The target is a periplasmic protein from Nautilia.

Target sequence: MKKIFSLSILVIFAFAFNVNQTYTCETLGLSFKENNKTYNIPNNEKTKAQLQKTLKALYAVKIKPQDKSLVIYVDNKSDTLDFVKMVDNKVPLYKTKASDLFILTDPKSSQIGISIPAQKMIIYYQCK

Starting nanobody, numbered sequentially along the chain: QVQLAETGGGLVQPGGARTLSCAASESIEDFIFIGWYRQAPGKPRELVAEISSDGRTKYGDSLKGRFTISRDNAANTVNLQMNNLAPEDTALYYCNARTIVDLRLQHYWGQGTQVTVSS

Folding the sequences together gives this model.
Amino acid sequence: MKKIFSLSILVIFAFAFNVNQTYTCETLGLSFKENNKTYNIPNNEKTKAQLQKTLKALYAVKIKPQDKSLVIYVDNKSDTLDFVKMVDNKVPLYKTKASDLFILTDPKSSQIGISIPAQKMIIYYQCK
Amino acid sequence: QVQLAETGGGLVQPGGARTLSCAASESIEDFIFIGWYRQAPGKPRELVAEISSDGRTKYGDSLKGRFTISRDNAANTVNLQMNNLAPEDTALYYCNARTIVDLRLQHYWGQGTQVTVSS
Repeated sequence: MKKIFSLSILVIFAFAFNVNQTYTCETLGLSFKENNKTYNIPNNEKTKAQLQKTLKALYAVKIKPQDKSLVIYVDNKSDTLDFVKMVDNKVPLYKTKASDLFILTDPKSSQIGISIPAQKMIIYYQCK
Repeated sequence: QVQLAETGGGLVQPGGARTLSCAASESIEDFIFIGWYRQAPGKPRELVAEISSDGRTKYGDSLKGRFTISRDNAANTVNLQMNNLAPEDTALYYCNARTIVDLRLQHYWGQGTQVTVSS
């Protein structure tokens, strides 16, 4: 049966985020809006030290997707975010119960964003 | 408290050149953006030039390559070279620095230095 050979290939290509798997995510940078302009600070060799100082524990995080929730780990502390909705029918949105933080996940790119709406700021991450 | 101090202003003839310098009380490497704004009488403050922590530059739309921003990490200054000055460049020039503290954007402003292009 050809499906047994295809199953291994499907596992490799079918899921960017597997339920109950812990992923390590390092920042790609952050963006913010000011006066209707978007500013970006990418993570590269020239900005890394500044981003580490600015973001502190949020420079690198871990996530563990679950069936209807997402666990985030920051500096060995964890919080569980509840699934809210799909944004544009493609991007899962998660929210904490007690704070104004949102997490967007993008399974196709294995990226996440931590949105801080009060500051008009998003921190982007690449996960693996 | 961050302090920014501008120098280099003054009277200049049309077609002339001038270099403005901004000294900071903290390392300029700690700012995500640092640069220059200007304000002419009766007009809003506008971007002249800014440089990011990774060296990317942005200029105001009307400057047409006459102005060059650079930073000198050893002197802890950000400099604005202004060439081919015209009466329209007469303004109060401010240093501005931006950083993020506790996930909040912070702005710091200098007192400003006057550049006057005589007709």

No experimental data stand behind what follows: the structures and binding outcomes are all predictions.

The first mutant changes S to Y at position 53, in the binder's CDR2, and the predicted verdict is destabilizing for binding. A small hydroxyl side chain becomes a bulky aromatic one, but neither design has a reliable placement on the target, so contacts cannot explain the loss. The starting design remains the incumbent, the best design so far.

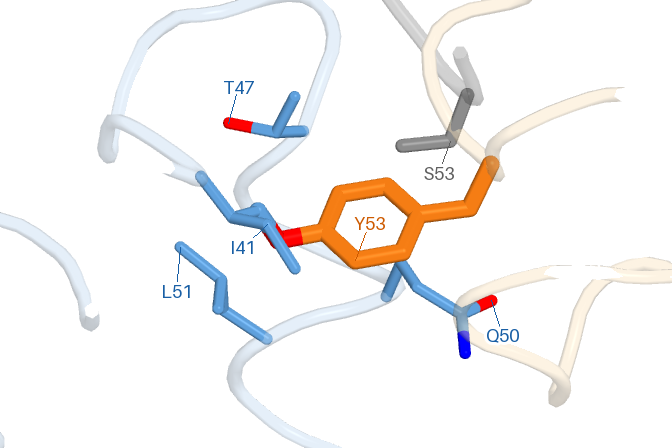
S to Y at position 53 near target I41, T47, Q50 and L51, with the old side chain gray, the new one orange and target residues blue. Dashes in these pictures mark polar contacts in a single prediction; the text goes by what most predictions agree on, which may be fewer bonds.

With D to N at position 54 and R to Q at position 56, affinity probably sinks below the incumbent's. Both CDR2 mutations trade a charge for a neutral amide. The binding mode stays uncertain, leaving no contacts to interpret, and the pair is dropped.

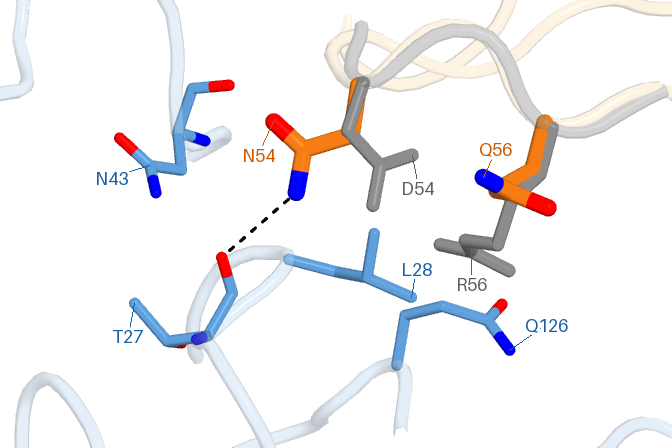
D to N at position 54 and R to Q at position 56, the old binder overlaid on the new pose, with target T27, L28, N43 and Q126.

For binding to the target, L to M at position 103 is predicted to be harmful. Methionine keeps this CDR3 position hydrophobic while making it more flexible. Again neither design docks convincingly, so the cause is unclear, and L103 stays.

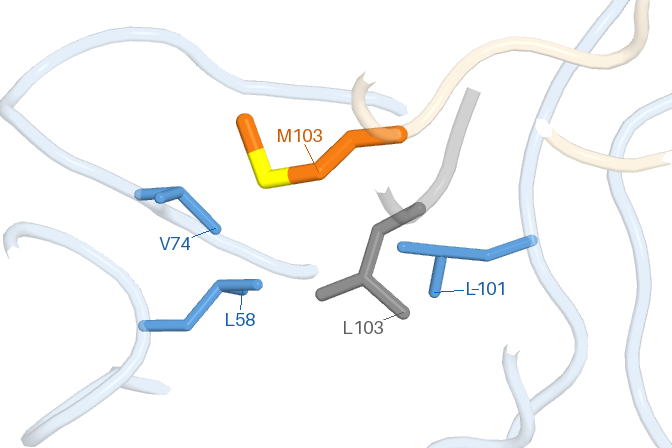
L to M at position 103, the old binder overlaid on the new pose, with target L58, V74 and L101.

Applied to the incumbent, F to Y at position 33 is predicted to favor binding. A well-defined complex now appears, with this CDR1 tyrosine resting against target F32, Y39 and I41 and hydrogen bonding to the backbone of target N40. The added hydroxyl plausibly fixes the ring at one spot along the target's strand, something phenylalanine cannot do by hydrogen bonding. This mutant becomes the incumbent.

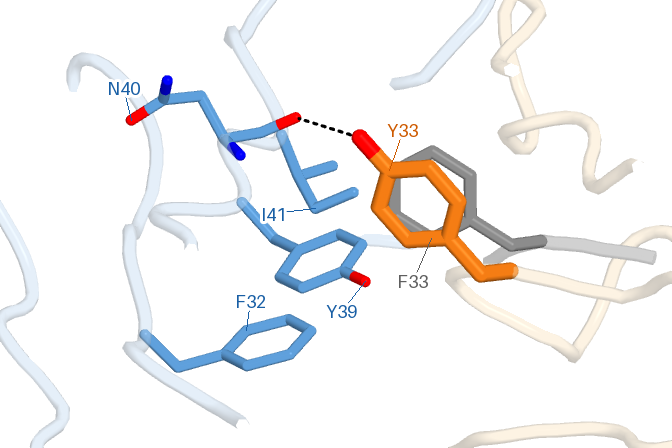
F to Y at position 33, with target F32, Y39, N40 and I41.

The next mutant combines R to D at position 98 with L to V at position 105, and the computed verdict is strongly destabilizing. In the incumbent's CDR3, R98 forms a salt bridge with target E34 and leans on target Y39, while L105 touches target F32 and makes a backbone hydrogen bond to target Q119. The mutant has no dependable pose. Aspartate would be expected to repel E34, although the shorter valine may also contribute. Both mutations are discarded.

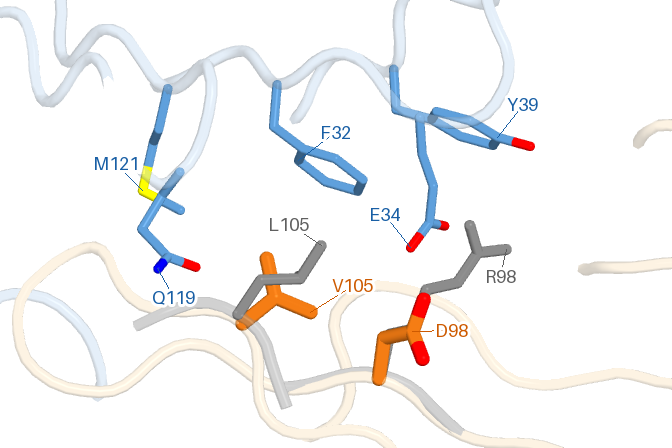
R to D at position 98 and L to V at position 105, overlaid on the earlier design's pose, with target F32, E34, Y39, Q119 and M121.

With I to F at position 32, affinity probably rises above the incumbent's. The binder's I32, in CDR1, touches target F32 and I41. Phenylalanine keeps I41, gives up target F32 and reaches Q50, L51 and T54 on a target helix. Bridging strand and helix with a broad ring seems to outweigh the loss of binder E50's hydrogen bond and packing with target Y39. The mutation is carried forward.

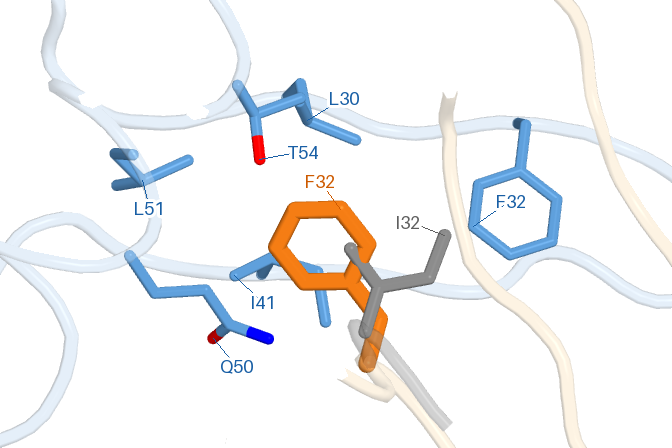
I to F at position 32, with target L30, F32, I41, Q50, L51 and T54.

For binding, L to F at position 105 is predicted to be very harmful. Leucine lies against target F32, with its backbone bonded to target Q119, whereas the mutant cannot be placed with confidence. A large aromatic ring may simply not fit here. The incumbent stands.

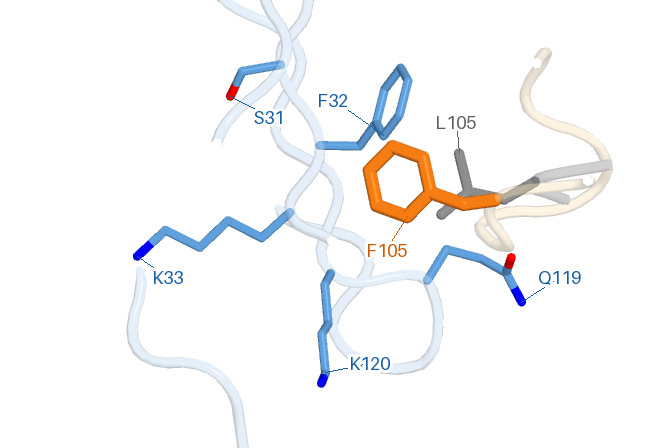
L to F at position 105, overlaid on the earlier design's pose, with target S31, F32, K33, Q119 and K120.

Applied together, F to M at position 32 and S to T at position 53 strongly disfavor modelled binding. Methionine retains target I41, Q50 and T54 and picks up L30, but loses L51. Threonine keeps serine's hydrogen bond to target Q50 and adds some packing there. A flexible chain may fill the space less well than a ring, or threonine's methyl may crowd the helix, but such modest contact changes do not account for so large a drop. Neither is kept.

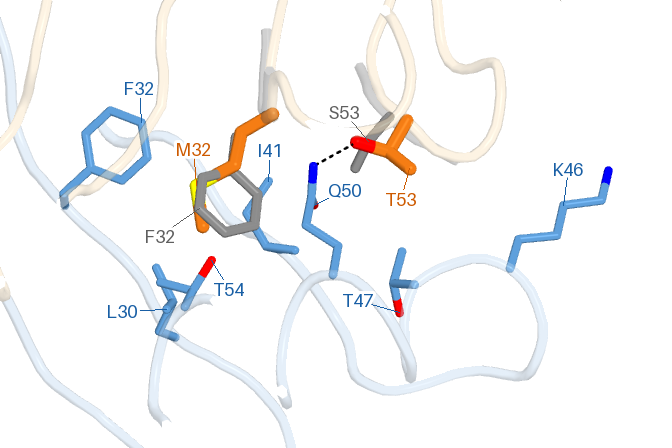
F to M at position 32 and S to T at position 53, with target L30, F32, I41, K46, T47, Q50 and T54.

Another mutant changes L to P at position 105, and the predicted verdict is stabilizing. Proline preserves the contact with target F32 and packs against target Q119 in place of the backbone hydrogen bond. Nearby, binder L103 gains contact with target M121. Proline restricts backbone motion, so it may hold CDR3 in a shape that suits this surface. The incumbent now carries P105.

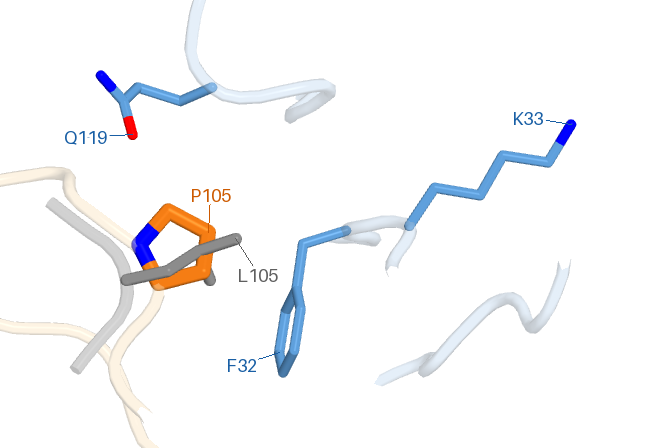
L to P at position 105, with target F32, K33 and Q119.

With K to E at position 58 and R to K at position 98, affinity probably climbs above the incumbent's. In CDR2, K58 sits close to the like charge of target K37, and glutamate turns that repulsion into a salt bridge. At position 98, lysine loses arginine's salt bridge to target E34 and hydrogen bond to Y39, instead lying against target F32, E34 and Y39. The charge reversal is the more obvious explanation, but it is not tested alone. Both mutations are retained.

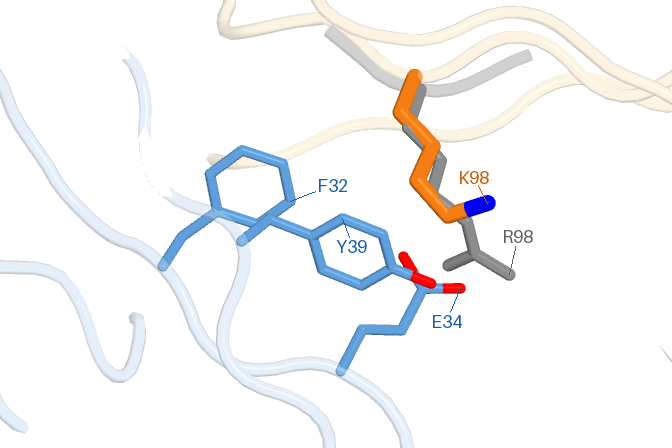
R to K at position 98, with target F32, E34 and Y39.

For binding to the target, E to W at position 50 with D to Q at position 54 is predicted to be severely harmful. In the incumbent's CDR2, E50 pairs with target K37 and touches Y39, while D54 hydrogen bonds to target N44 and nestles against K46 and T47. The mutant loses any well-defined pose. Removing two acids near target lysines, or adding tryptophan's bulk, could be responsible. The pair is rejected.

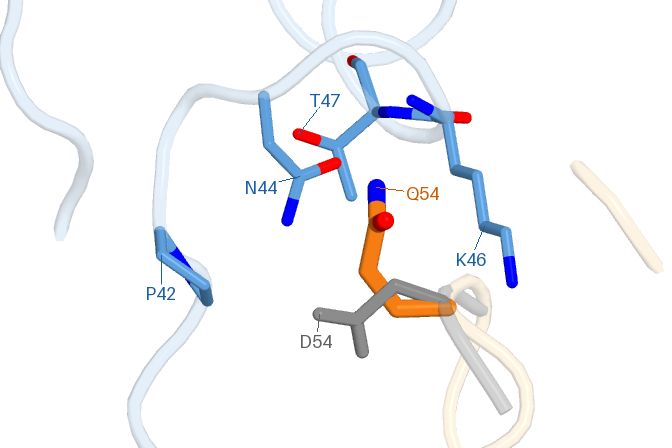
D to Q at position 54, overlaid on the earlier design's pose, with target P42, N44, K46 and T47.

Applied to the incumbent, D to S at position 30 and I to V at position 100 are predicted to be binding-neutral. Position 30, in CDR1, bonds to target Q50 through its backbone, which serine does too. In CDR3, the smaller valine keeps target F32, T54 and M121 but no longer reaches L30, and binder K98 loses its packing on target E34. These losses appear tolerable, but with no clear gain the incumbent stays.

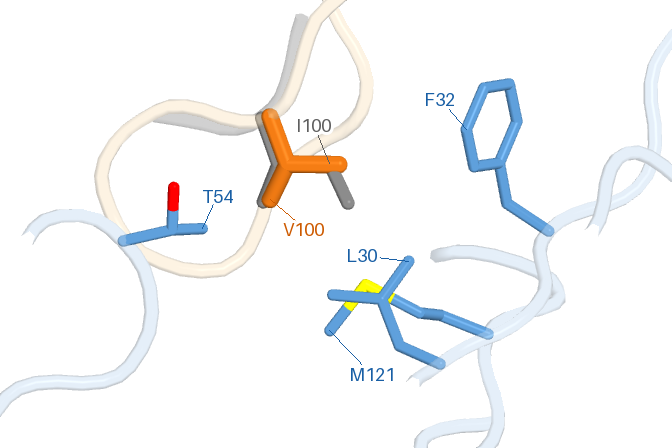
I to V at position 100, with target L30, F32, T54 and M121.

A single mutation follows, V to I at position 101, and the computed verdict is neutral. Neither side chain at this CDR3 position makes lasting contact with the target, so the extra carbon has little to act on. Binder D30's backbone bond to target Q50 and K98's packing on target E34 both lapse at no evident cost. The incumbent is unchanged.

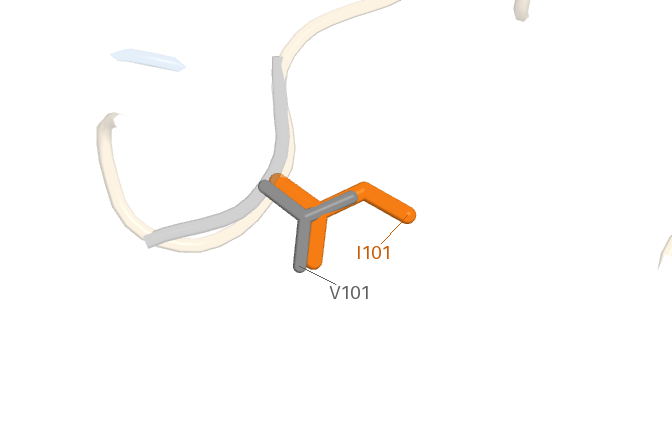
V to I at position 101, with no target residue close enough to be drawn.

With F to N at position 31, affinity probably stays level with the incumbent's. Either residue in this CDR1 position hydrogen bonds to target Q50 through the backbone, which likely explains why such different side chains are interchangeable. The neighboring D30 loses its own backbone bond to Q50. F31 remains.

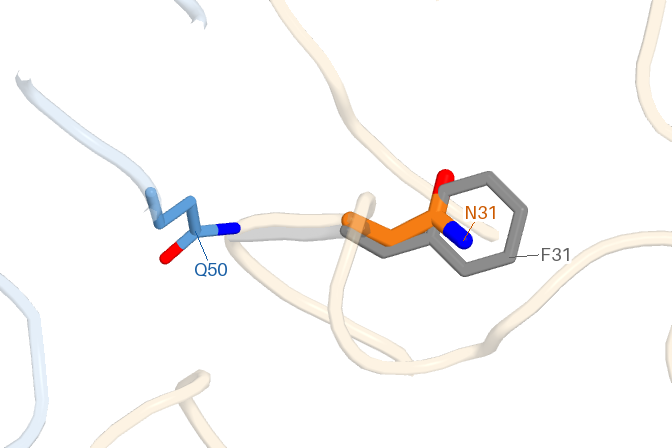
F to N at position 31, with target Q50.

For binding, I to L at position 100 with P to L at position 105 is predicted to be harmful. L100 keeps target L30, T54 and M121 but loses target F32, while L105 trades packing on target Q119 for the earlier backbone bond. Elsewhere, binder F32 gains target L30, and binder D30 loses its bond to target Q50. Undoing the favorable proline may be enough to explain the decline, though L100 could add to it. Both are set aside.

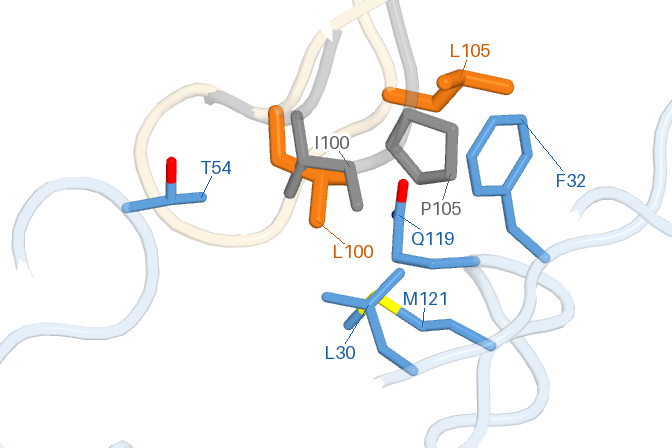
I to L at position 100 and P to L at position 105, with target L30, F32, T54, Q119 and M121.

Applied to the incumbent, D to Q at position 54 and I to V at position 100 are expected to disfavor binding heavily. Glutamine still bonds to target N44 and touches T47, but exchanges K46 for P42, and valine again loses target L30. Binder Y33 loses target I41 and binder R56 loses its bond to the target's N40 backbone, although binder E50 gains a hydrogen bond to target Y39. Since V100 is tolerated alongside S30, suspicion falls on the longer, uncharged Q54, which may unsettle its neighbors. The incumbent holds.

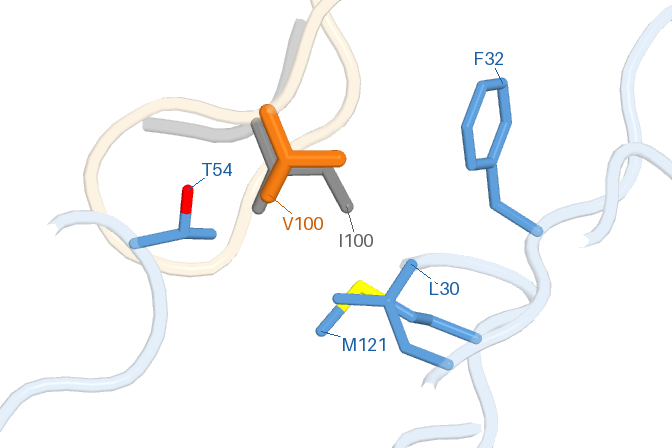
I to V at position 100, with target L30, F32, T54 and M121.

The next mutant pairs V to I at position 101 with H to S at position 107, and the predicted verdict is stabilizing. I101 still has no stable target contact and is neutral alone, which points to the other CDR3 mutation. Serine keeps histidine's hydrogen bond to target E34, while binder K98 moves from packing on E34 to a salt bridge with it. The smaller donor may leave room for that pairing. Binder D30's backbone bond to target Q50 is lost, and both mutations pass into the incumbent.

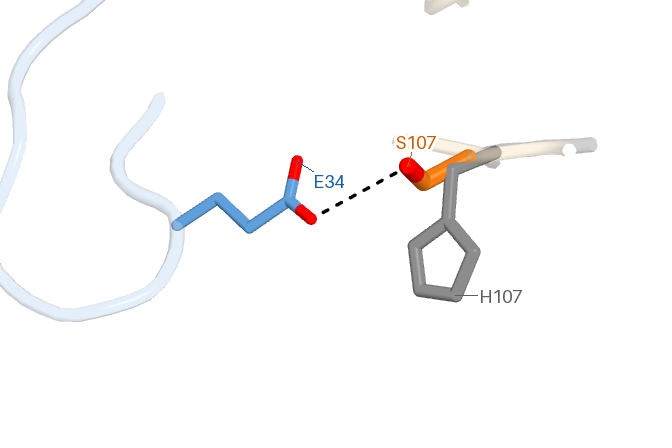
H to S at position 107, with target E34.

With Y to I at position 33 and L to Q at position 103, affinity probably falls below the incumbent's. I33 keeps target Y39 but loses I41 and the bond to the N40 backbone. Q103 puts a polar amide against target L58 and I116 and loses M121. Binder Y37 also loses its bond to target Y39, and binder D54 slips from target N44 and T47 toward P42, while K98 regains packing on target E34. Either mutation could plausibly weaken the fit, and neither is adopted.

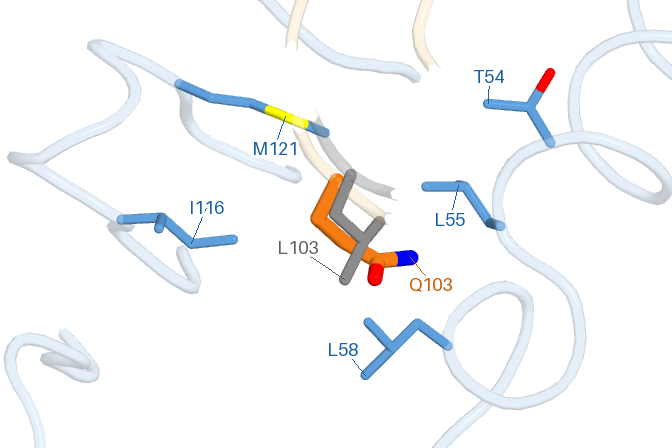
L to Q at position 103, with target T54, L55, L58, I116 and M121.

The best design overall carries F32, Y33, E58, K98, I101, P105 and S107 as its changes. It has a confidently modelled interface and is predicted to bind far better than the starting nanobody.

Final sequence: QVQLAETGGGLVQPGGARTLSCAASESIEDFFYIGWYRQAPGKPRELVAEISSDGRTEYGDSLKGRFTISRDNAANTVNLQMNNLAPEDTALYYCNAKTIIDLRPQSYWGQGTQVTVSS

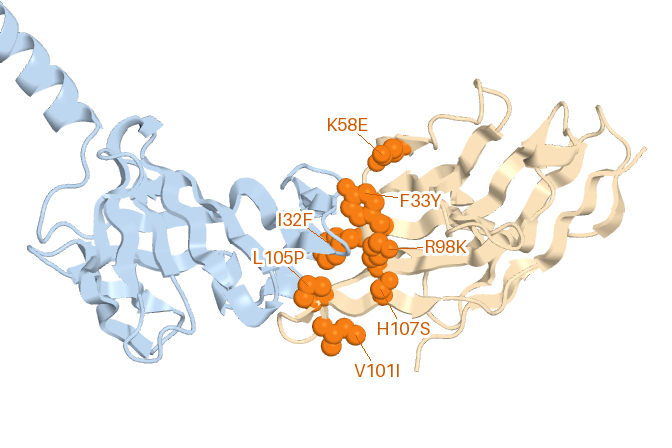
The final complex, with the target pale blue, the binder pale orange and side chains that differ from the start as orange spheres.

The predictions favor a binder with two aromatics in CDR1: phenylalanine at position 32 to span target I41 and the helix at Q50, L51 and T54, and tyrosine at position 33 to cover target Y39 and I41 and bond to the N40 backbone. In CDR3, they favor aliphatic side chains at positions 100 and 103 against the largely hydrophobic surface of target L30, F32, L58, I116 and M121, with a compact proline at position 105.

Around that core, the favored charges complement the target's: binder E50 and E58 face target K37, and binder K98 faces target E34, supported by the small donor S107. In CDR2, S53, D54 and R56 supply hydrogen bonds to target Q50, N44 and the N40 backbone. Positions 31 and 101 look permissive, as does position 30, despite its final salt bridge to target K53.

The predictions argue against tyrosine at position 53, methionine at position 103 and a bulky ring at position 105. Less certainly, since these are compared only in combination, they discourage glutamine at position 54, like charges facing target K37 or E34, and giving up either aromatic at positions 32 and 33.